# Fitting a helical minibinder to a lipoyl-binding domain

This site on a lipoyl-binding domain-containing protein from Bacteroidota mixes exposed hydrophobic side chains with charges and backbone polar groups. A binder must cover the greasy surface while compensating any polar group it takes away from water.

Target sequence: MDKNDDKKIRFSSINIDGVKYKTLLTEKFKHRTPYVETNLNIMTAFIPGTIVDVYIKEGKKVKEGDTLLILEAMKMRNVIQAPYAGSIKKLYVQKGDLVSKNQALVEME

Starting binder: SYELIRELERFKRLVKEALKGNKELQRYVLEDVDEMIKALREGMSRYVLIEAYARMWQKKNALKDVSKEVMEQVEKIIEIIKELLENQ

This is the structural model for those sequences.
């Protein structure tokens, strides 16, 4: 078990019933687990806009604060930074993409 | 704890005032914070805290030029979440 057993924040995700379950969901099972994690490591757009630059590729290691991509929204360039150290597991967007609110951008691991 | 929710409610009030001139951005920020508060009220699990942390990091950049008061509140909330995650 490699989840968060020291002070470094580590993220993992299990996708159950799709994106609709963003919070931990408890189901009744014989040997009940404490909770079932969803896609904790997926960063989404909180505003709609256009991806104007991407600085990462799948597999790249990043540190807290590293620039990942730039989202142009409301005629402003919003820098999307890594909130913690990790690696890029999946990149859902590319330069030129039009994204909607809550659309997935990057999955970290 | 309810300290985080209280500070998020204060953040909403600061955003409403600071973004009176940009109602579209104001709406998106307030909606995102309302989603965070709803999730936190349902339970402050590690998952919910990590998601709130990432959402606040996005606001750190999106709102950096809006006002000093807004940015101070963003940083305060980020630190509260960080402390909560460390105590999990």
């Amino acid at each position: 078990m490699d989840k968060n057993d020291d002070k470094k924040i580590r993220f993992s995700s299990i996708n159950i019933d799709g994106v609709k379950y963003k919070t931990l969901l408890t189901e009744k099972f014989k040997h009940r687990t404490p909770y079932v994690e969803t896609n904790l490591n997926i960063m989404t757009a909180f505003i709609p806009g256009t991806i104007v630059d991407v600085y990462i590729k799948e597999g790249k290691k990043v540190k807290e604060g590293d620039t990942l991509l730039i989202l142009e929204a409301m005629k402003m360039r919003n820098v999307i930074q890594a909130p913690y150290a990790g690696s890029i597991k999946k990149l859902y967007v590319q330069k030129g993409d039009l994204v909607s609110k809550n659309q997935a951008l990057v999955e970290m691991e | 704890s309810y300290e985080l929710i209280r500070e998020l409610e204060r953040f909403k009030r600061l955003v409403k005032e600071a973004l009176k001139g940009n109602k579209e951005l104001q709406r998106y920020v307030l909606e995102d914070v309302d989603e965070m508060i709803k999730a936190l009220r349902e339970g402050m699990s590690r998952y919910v805290l990590i998601e709130a942390y990432a959402r606040m990091w996005q606001k750190k950049n999106a709102l950096k030029d809006v006002s000093k008061e807004v940015m101070e509140q963003v940083e305060k909330i980020i630190e509260i979440i960080k402390e909560l995650l460390e105590n999990q």

All structures here are computed, so read every effect on binding as a prediction rather than a measurement. Each mutant is made from, and compared with, the best design so far, called the working design.

## The faces of helices 2 and 3

Could replacing binder Asp32 with Glu and Gln58 with Ile give a tighter predicted hold?

Result: No, the predicted hold is far looser. Asp32 originally rests against target Phe46, while Gln58 touches target Phe46 and Ile80 and hydrogen-bonds to the backbone of target Thr44. The mutant cannot be placed reliably on the target, and neither replacement can be singled out.

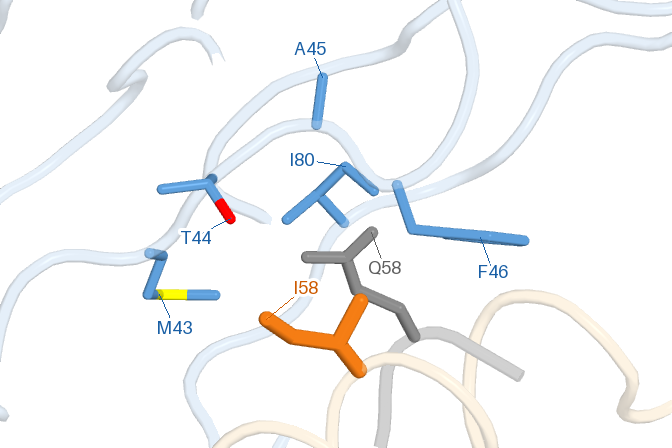
Gln58 to Ile near target Thr44, Phe46 and Ile80, with the old side chain gray, the new one orange and target residues blue. In every panel, a dashed line is a polar contact in that particular model; the discussion ignores those that don't recur across predictions.

Does Leu25 to Tyr affect modelled binding?

Result: It seems to: predicted binding improves. Leucine touches only target Met76. Tyrosine also reaches target Ile47, Met74 and Asn78, hydrogen-bonding to the last. A large ring with a polar tip probably suits this greasy patch and its polar edge. The binder shifts, bonding its Asn22 to the backbone of target Met74 and bringing its Met36 and Ala39 against target Tyr35. This mutant becomes the working design.

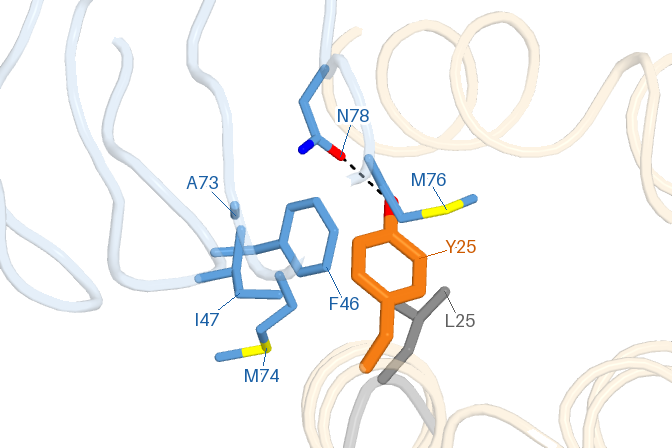
Leu25 to Tyr among target Ile47, Met74, Met76 and Asn78.

Is the Asp32 to Glu mutant predicted to bind worse than the working design?

Result: Yes, it is computed to be far worse. Asp32 now hydrogen-bonds to target Tyr35 as well as touching target Phe46. Glutamate keeps only the Phe46 contact, and the binder moves, taking its Met36 and Ala39 off Tyr35. The charge is unchanged, so the extra length is the likely problem.

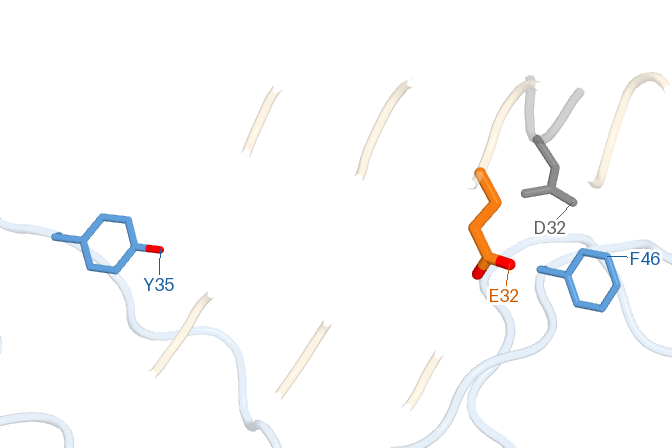
Asp32 to Glu beside target Tyr35 and Phe46.

## The rim and the target's aromatic side chains

Could Ser45 to Asn with Lys82 to His tighten the modelled hold?

Result: No, the modelled hold is much looser. Ser45 has no lasting partner, and asparagine only grazes target Ile9 and Ser12. Histidine gives up lysine's faint contact with target Glu64. The binder shifts and loses packing against target Tyr35, though the small local changes do not explain why.

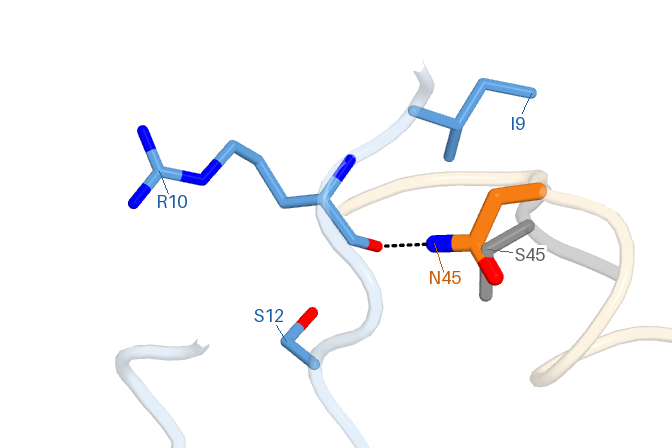
Ser45 to Asn near target Ile9 and Ser12, with the old binder laid onto the new pose.

Does Lys59 to Leu change how well the binder is expected to bind?

Result: Apparently so: predicted binding weakens greatly. Both side chains lie against target Phe46. Elsewhere, binder Ala62 gains contact with that ring, but binder Val29 leaves it, Met36 leaves target Tyr35, and Asn22 loses its hydrogen bond. Branched leucine may fit less easily than flexible lysine.

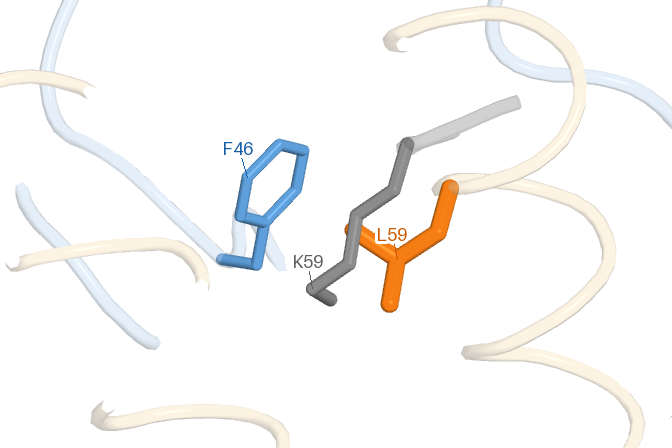
Lys59 to Leu beside target Phe46.

Is the Ala39 to Asp mutant a poorer predicted binder than the working design?

Result: Yes, its predicted binding is worse. Alanine's methyl group sits against target Tyr35, whereas aspartate finds no stable contact. The binder shifts, and its Met36 and Glu51 also leave that ring. A carboxylate is plausibly a poor substitute in this nonpolar contact.

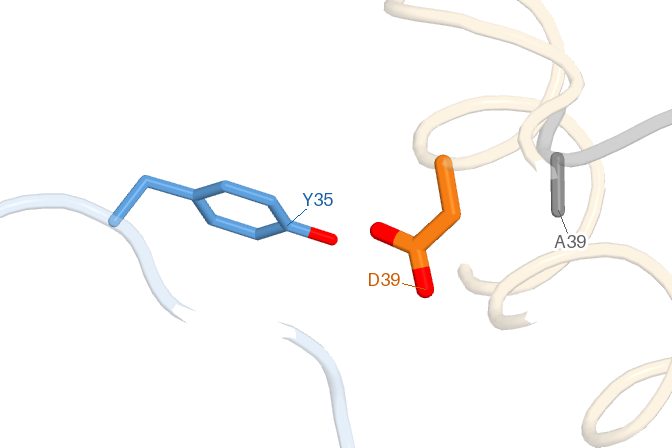
Ala39 to Asp near target Tyr35.

Could Ala39 to Asp together with Asn61 to Gly give a firmer predicted grip?

Result: Yes, the predicted grip is far firmer. Asp39 again lacks a partner. Asn61 touches target Val79 and hydrogen-bonds to target Gln81; glycine instead forms a backbone-to-backbone hydrogen bond with Val79. The binder resettles with its Ala62 against target Phe46.

Because Ala39 to Asp alone is unfavorable, the gain points to Gly61. Removing the side chain probably lets the two backbones approach. Both replacements enter the working design.

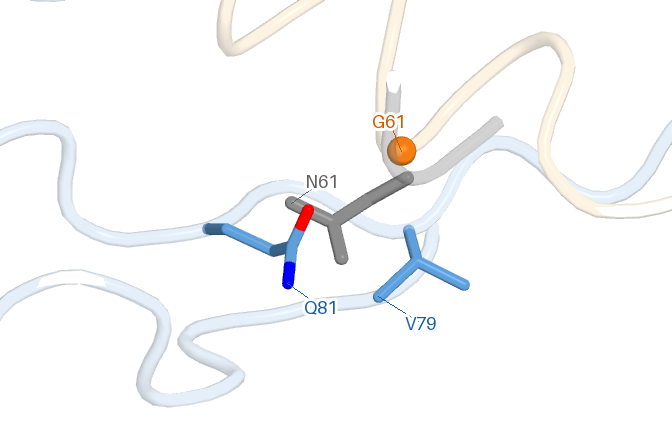
Asn61 to Gly near target Val79 and Gln81, with the old binder laid onto the new pose.

## Around the target's Leu40 to Phe46 stretch

Does Gly43 to Ser with Gln58 to Ile affect computed binding?

Result: It seems to: computed binding weakens. Binder position 43, in a loop, makes no consistent contact either way. Ile58 touches target Met43 and Phe46, but its side chain cannot make glutamine's hydrogen bond to target Thr44. That loss is a plausible cause, although this pair does not isolate it.

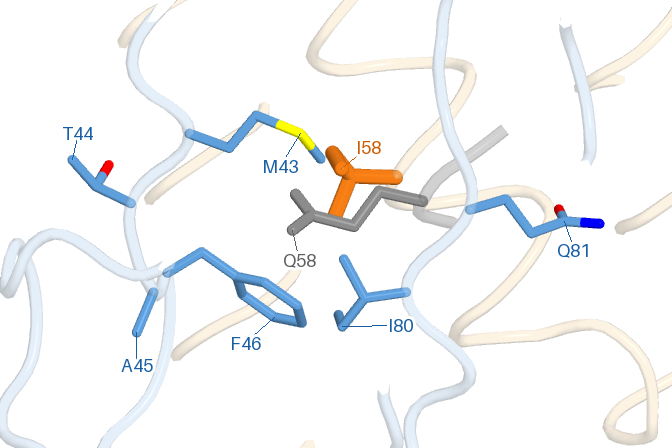
Gln58 to Ile near target Met43, Thr44 and Phe46.

With Asp39 and Gly61 in place, is the Asp32 to Glu mutant expected to bind worse?

Result: Yes, it is predicted to be worse. Aspartate sits against target Phe46, which glutamate only brushes. New contacts from binder Tyr25 to Phe46 and binder Glu51 to target Leu40 do not compensate. Again, the shorter acid appears to fit better.

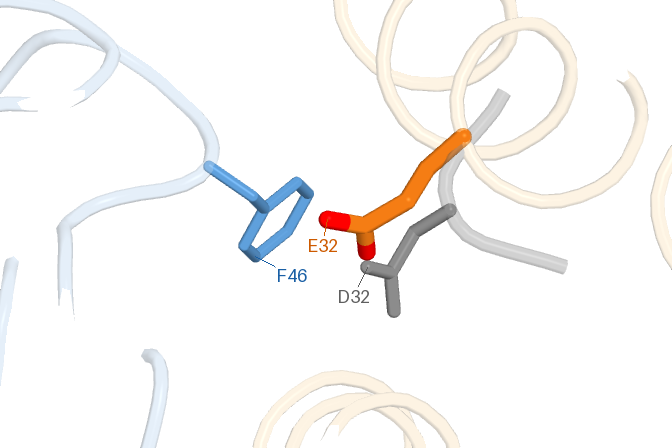
Asp32 to Glu beside target Phe46.

Could Glu51 to Asp tighten the predicted hold?

Result: No, the predicted hold stays similar. Either acid merely skims target Leu40, so shortening probably costs little. Binder Tyr53 gains a hydrogen bond to target Glu64 without evident benefit, and the replacement is not kept.

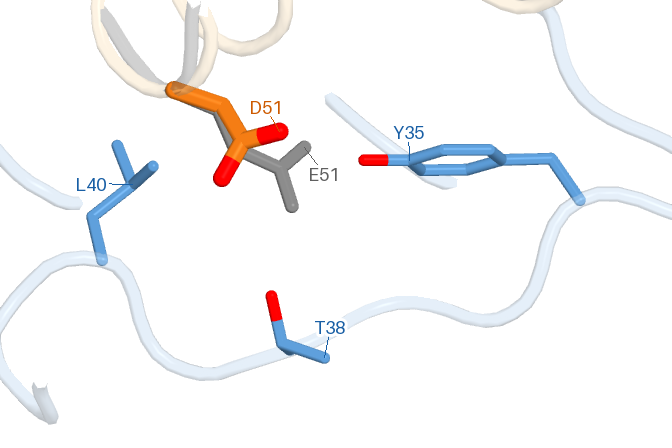
Glu51 to Asp near target Tyr35 and Leu40, with the old binder laid onto the new pose.

Does Lys38 to Arg with Gln58 to Ile alter modelled binding?

Result: It appears to: modelled binding weakens sharply. Neither lysine nor arginine at binder position 38 engages the target steadily. Ile58 trades the bond to target Thr44 for contact with target Phe46, while binder Lys59 leaves that ring and binder Tyr53 leaves target Pro83. The contacts do not explain why this pair costs so much.

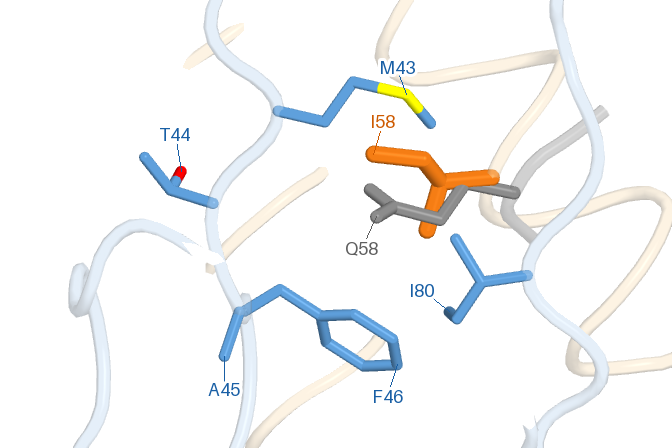
Gln58 to Ile beside target Thr44 and Phe46.

Is the mutant combining Glu51 to Asp and Gln58 to Ile a weaker predicted binder?

Result: Yes, it is predicted to be weaker. Position 51 loses its light touch on target Leu40, and Ile58 again exchanges a hydrogen bond for nonpolar contacts. Since Glu51 to Asp alone changes little, suspicion falls on Ile58.

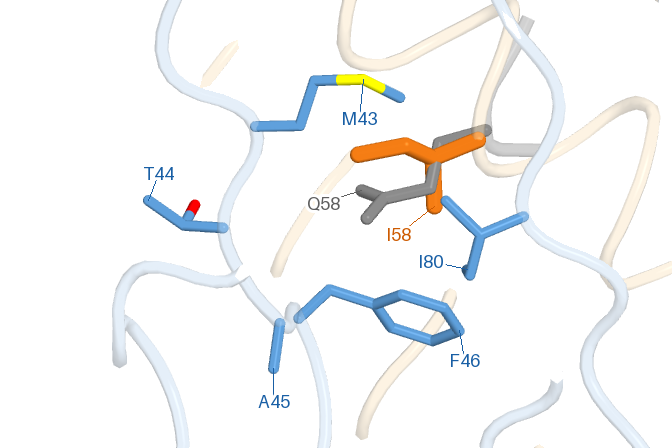
Gln58 to Ile with target Met43, Thr44 and Phe46.

Could Gln58 to Ile alone give a tighter computed hold?

Result: No, the computed hold is looser, and now the replacement is isolated. Isoleucine meets target Met43 and Phe46, but the bond to target Thr44 disappears, as does the packing of binder Tyr53 and Lys59. Added hydrophobic contact apparently cannot repay the loss of a polar partner for the target backbone.

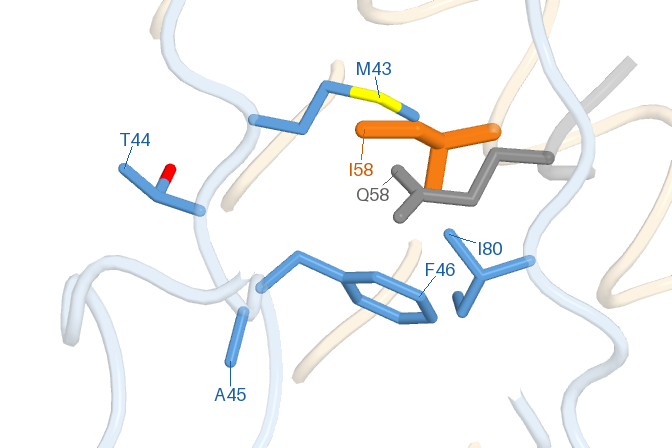
Gln58 to Ile among target Met43, Thr44, Phe46 and Ile80.

## Along the target's Met74 to Pro83 stretch

Does Ala54 to Gly with Lys64 to Met affect predicted binding?

Result: It doesn't appear to: predicted binding is about the same. Position 54 grazes target Pro83 with or without its methyl group. Met64 reaches target Val79, where lysine has no regular partner. The effects may be small or may cancel, and the working design is unchanged.

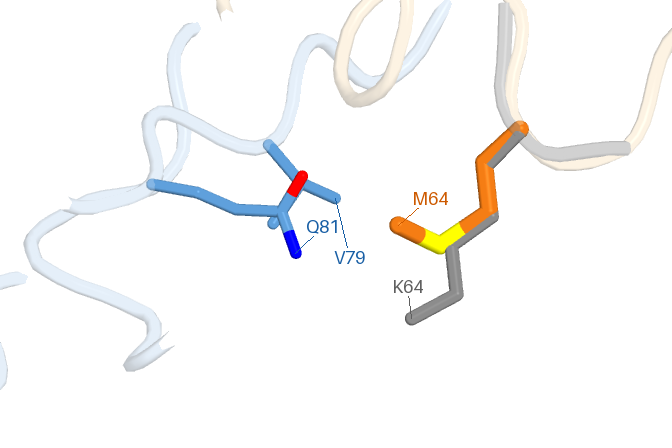
Lys64 to Met near target Val79 and Gln81, with the old binder laid onto the new pose.

Is the mutant with Tyr25 to Leu and Trp57 to Met expected to bind worse?

Result: Yes, predicted binding is far worse. Tyr25 covers the patch around target Met76, and Trp57 spans target Glu64, Gly65, Gln81 and Pro83. Without these rings, no trustworthy arrangement of the complex emerges. Lost coverage is a likely reason, but each ring's share is unresolved.

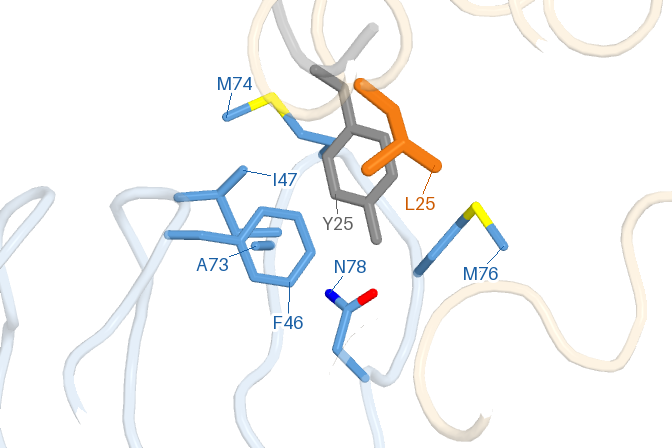
Tyr25 to Leu near target Ile47, Met74, Met76 and Asn78.

Could Tyr25 to Leu by itself strengthen the modelled hold?

Result: No, the modelled hold is far looser. Leucine retains target Met74 and Met76 but loses target Ile47 and Asn78, including the hydrogen bond, and the binder shifts. This reversal supports the inference that the patch suits tyrosine's reach and polar tip.

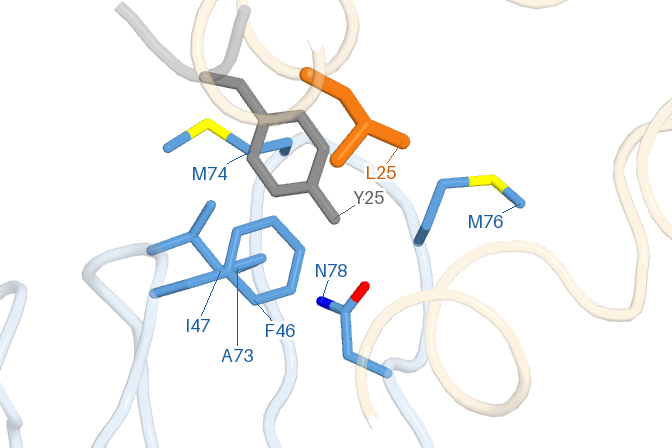
Tyr25 to Leu among target Ile47, Met74, Met76 and Asn78.

## The whole interface

The best design carries Leu25 to Tyr, Ala39 to Asp and Asn61 to Gly. It is predicted to bind far better than the start, with a confidently modelled interface.

Final binder: SYELIRELERFKRLVKEALKGNKEYQRYVLEDVDEMIKDLREGMSRYVLIEAYARMWQKKGALKDVSKEVMEQVEKIIEIIKELLENQ

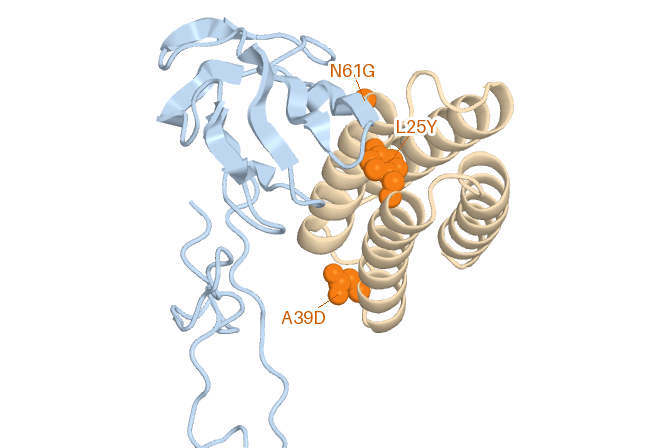
The final complex, with the target pale blue, the binder pale orange and side chains that differ from the start as orange spheres.

The predictions favor tyrosine at binder position 25 to cover the methionine patch and bond to target Asn78, glycine at 61 to approach the backbone of target Val79, glutamine at 58 to bond to the backbone of target Thr44, and aspartate at 32 and lysine at 59 against target Phe46. Binder Tyr28 and Trp57 add broad aromatic contacts, and binder Glu31 and Glu35 form salt bridges with target Lys101, although none is tested alone. Asp39 is carried along without evidence that it helps.

The predictions argue against lengthening the binder's Asp32, shrinking its Tyr25 to leucine, or placing isoleucine at 58 or leucine at 59. They favor hydrophobic coverage that keeps the hydrogen bonds to the target intact.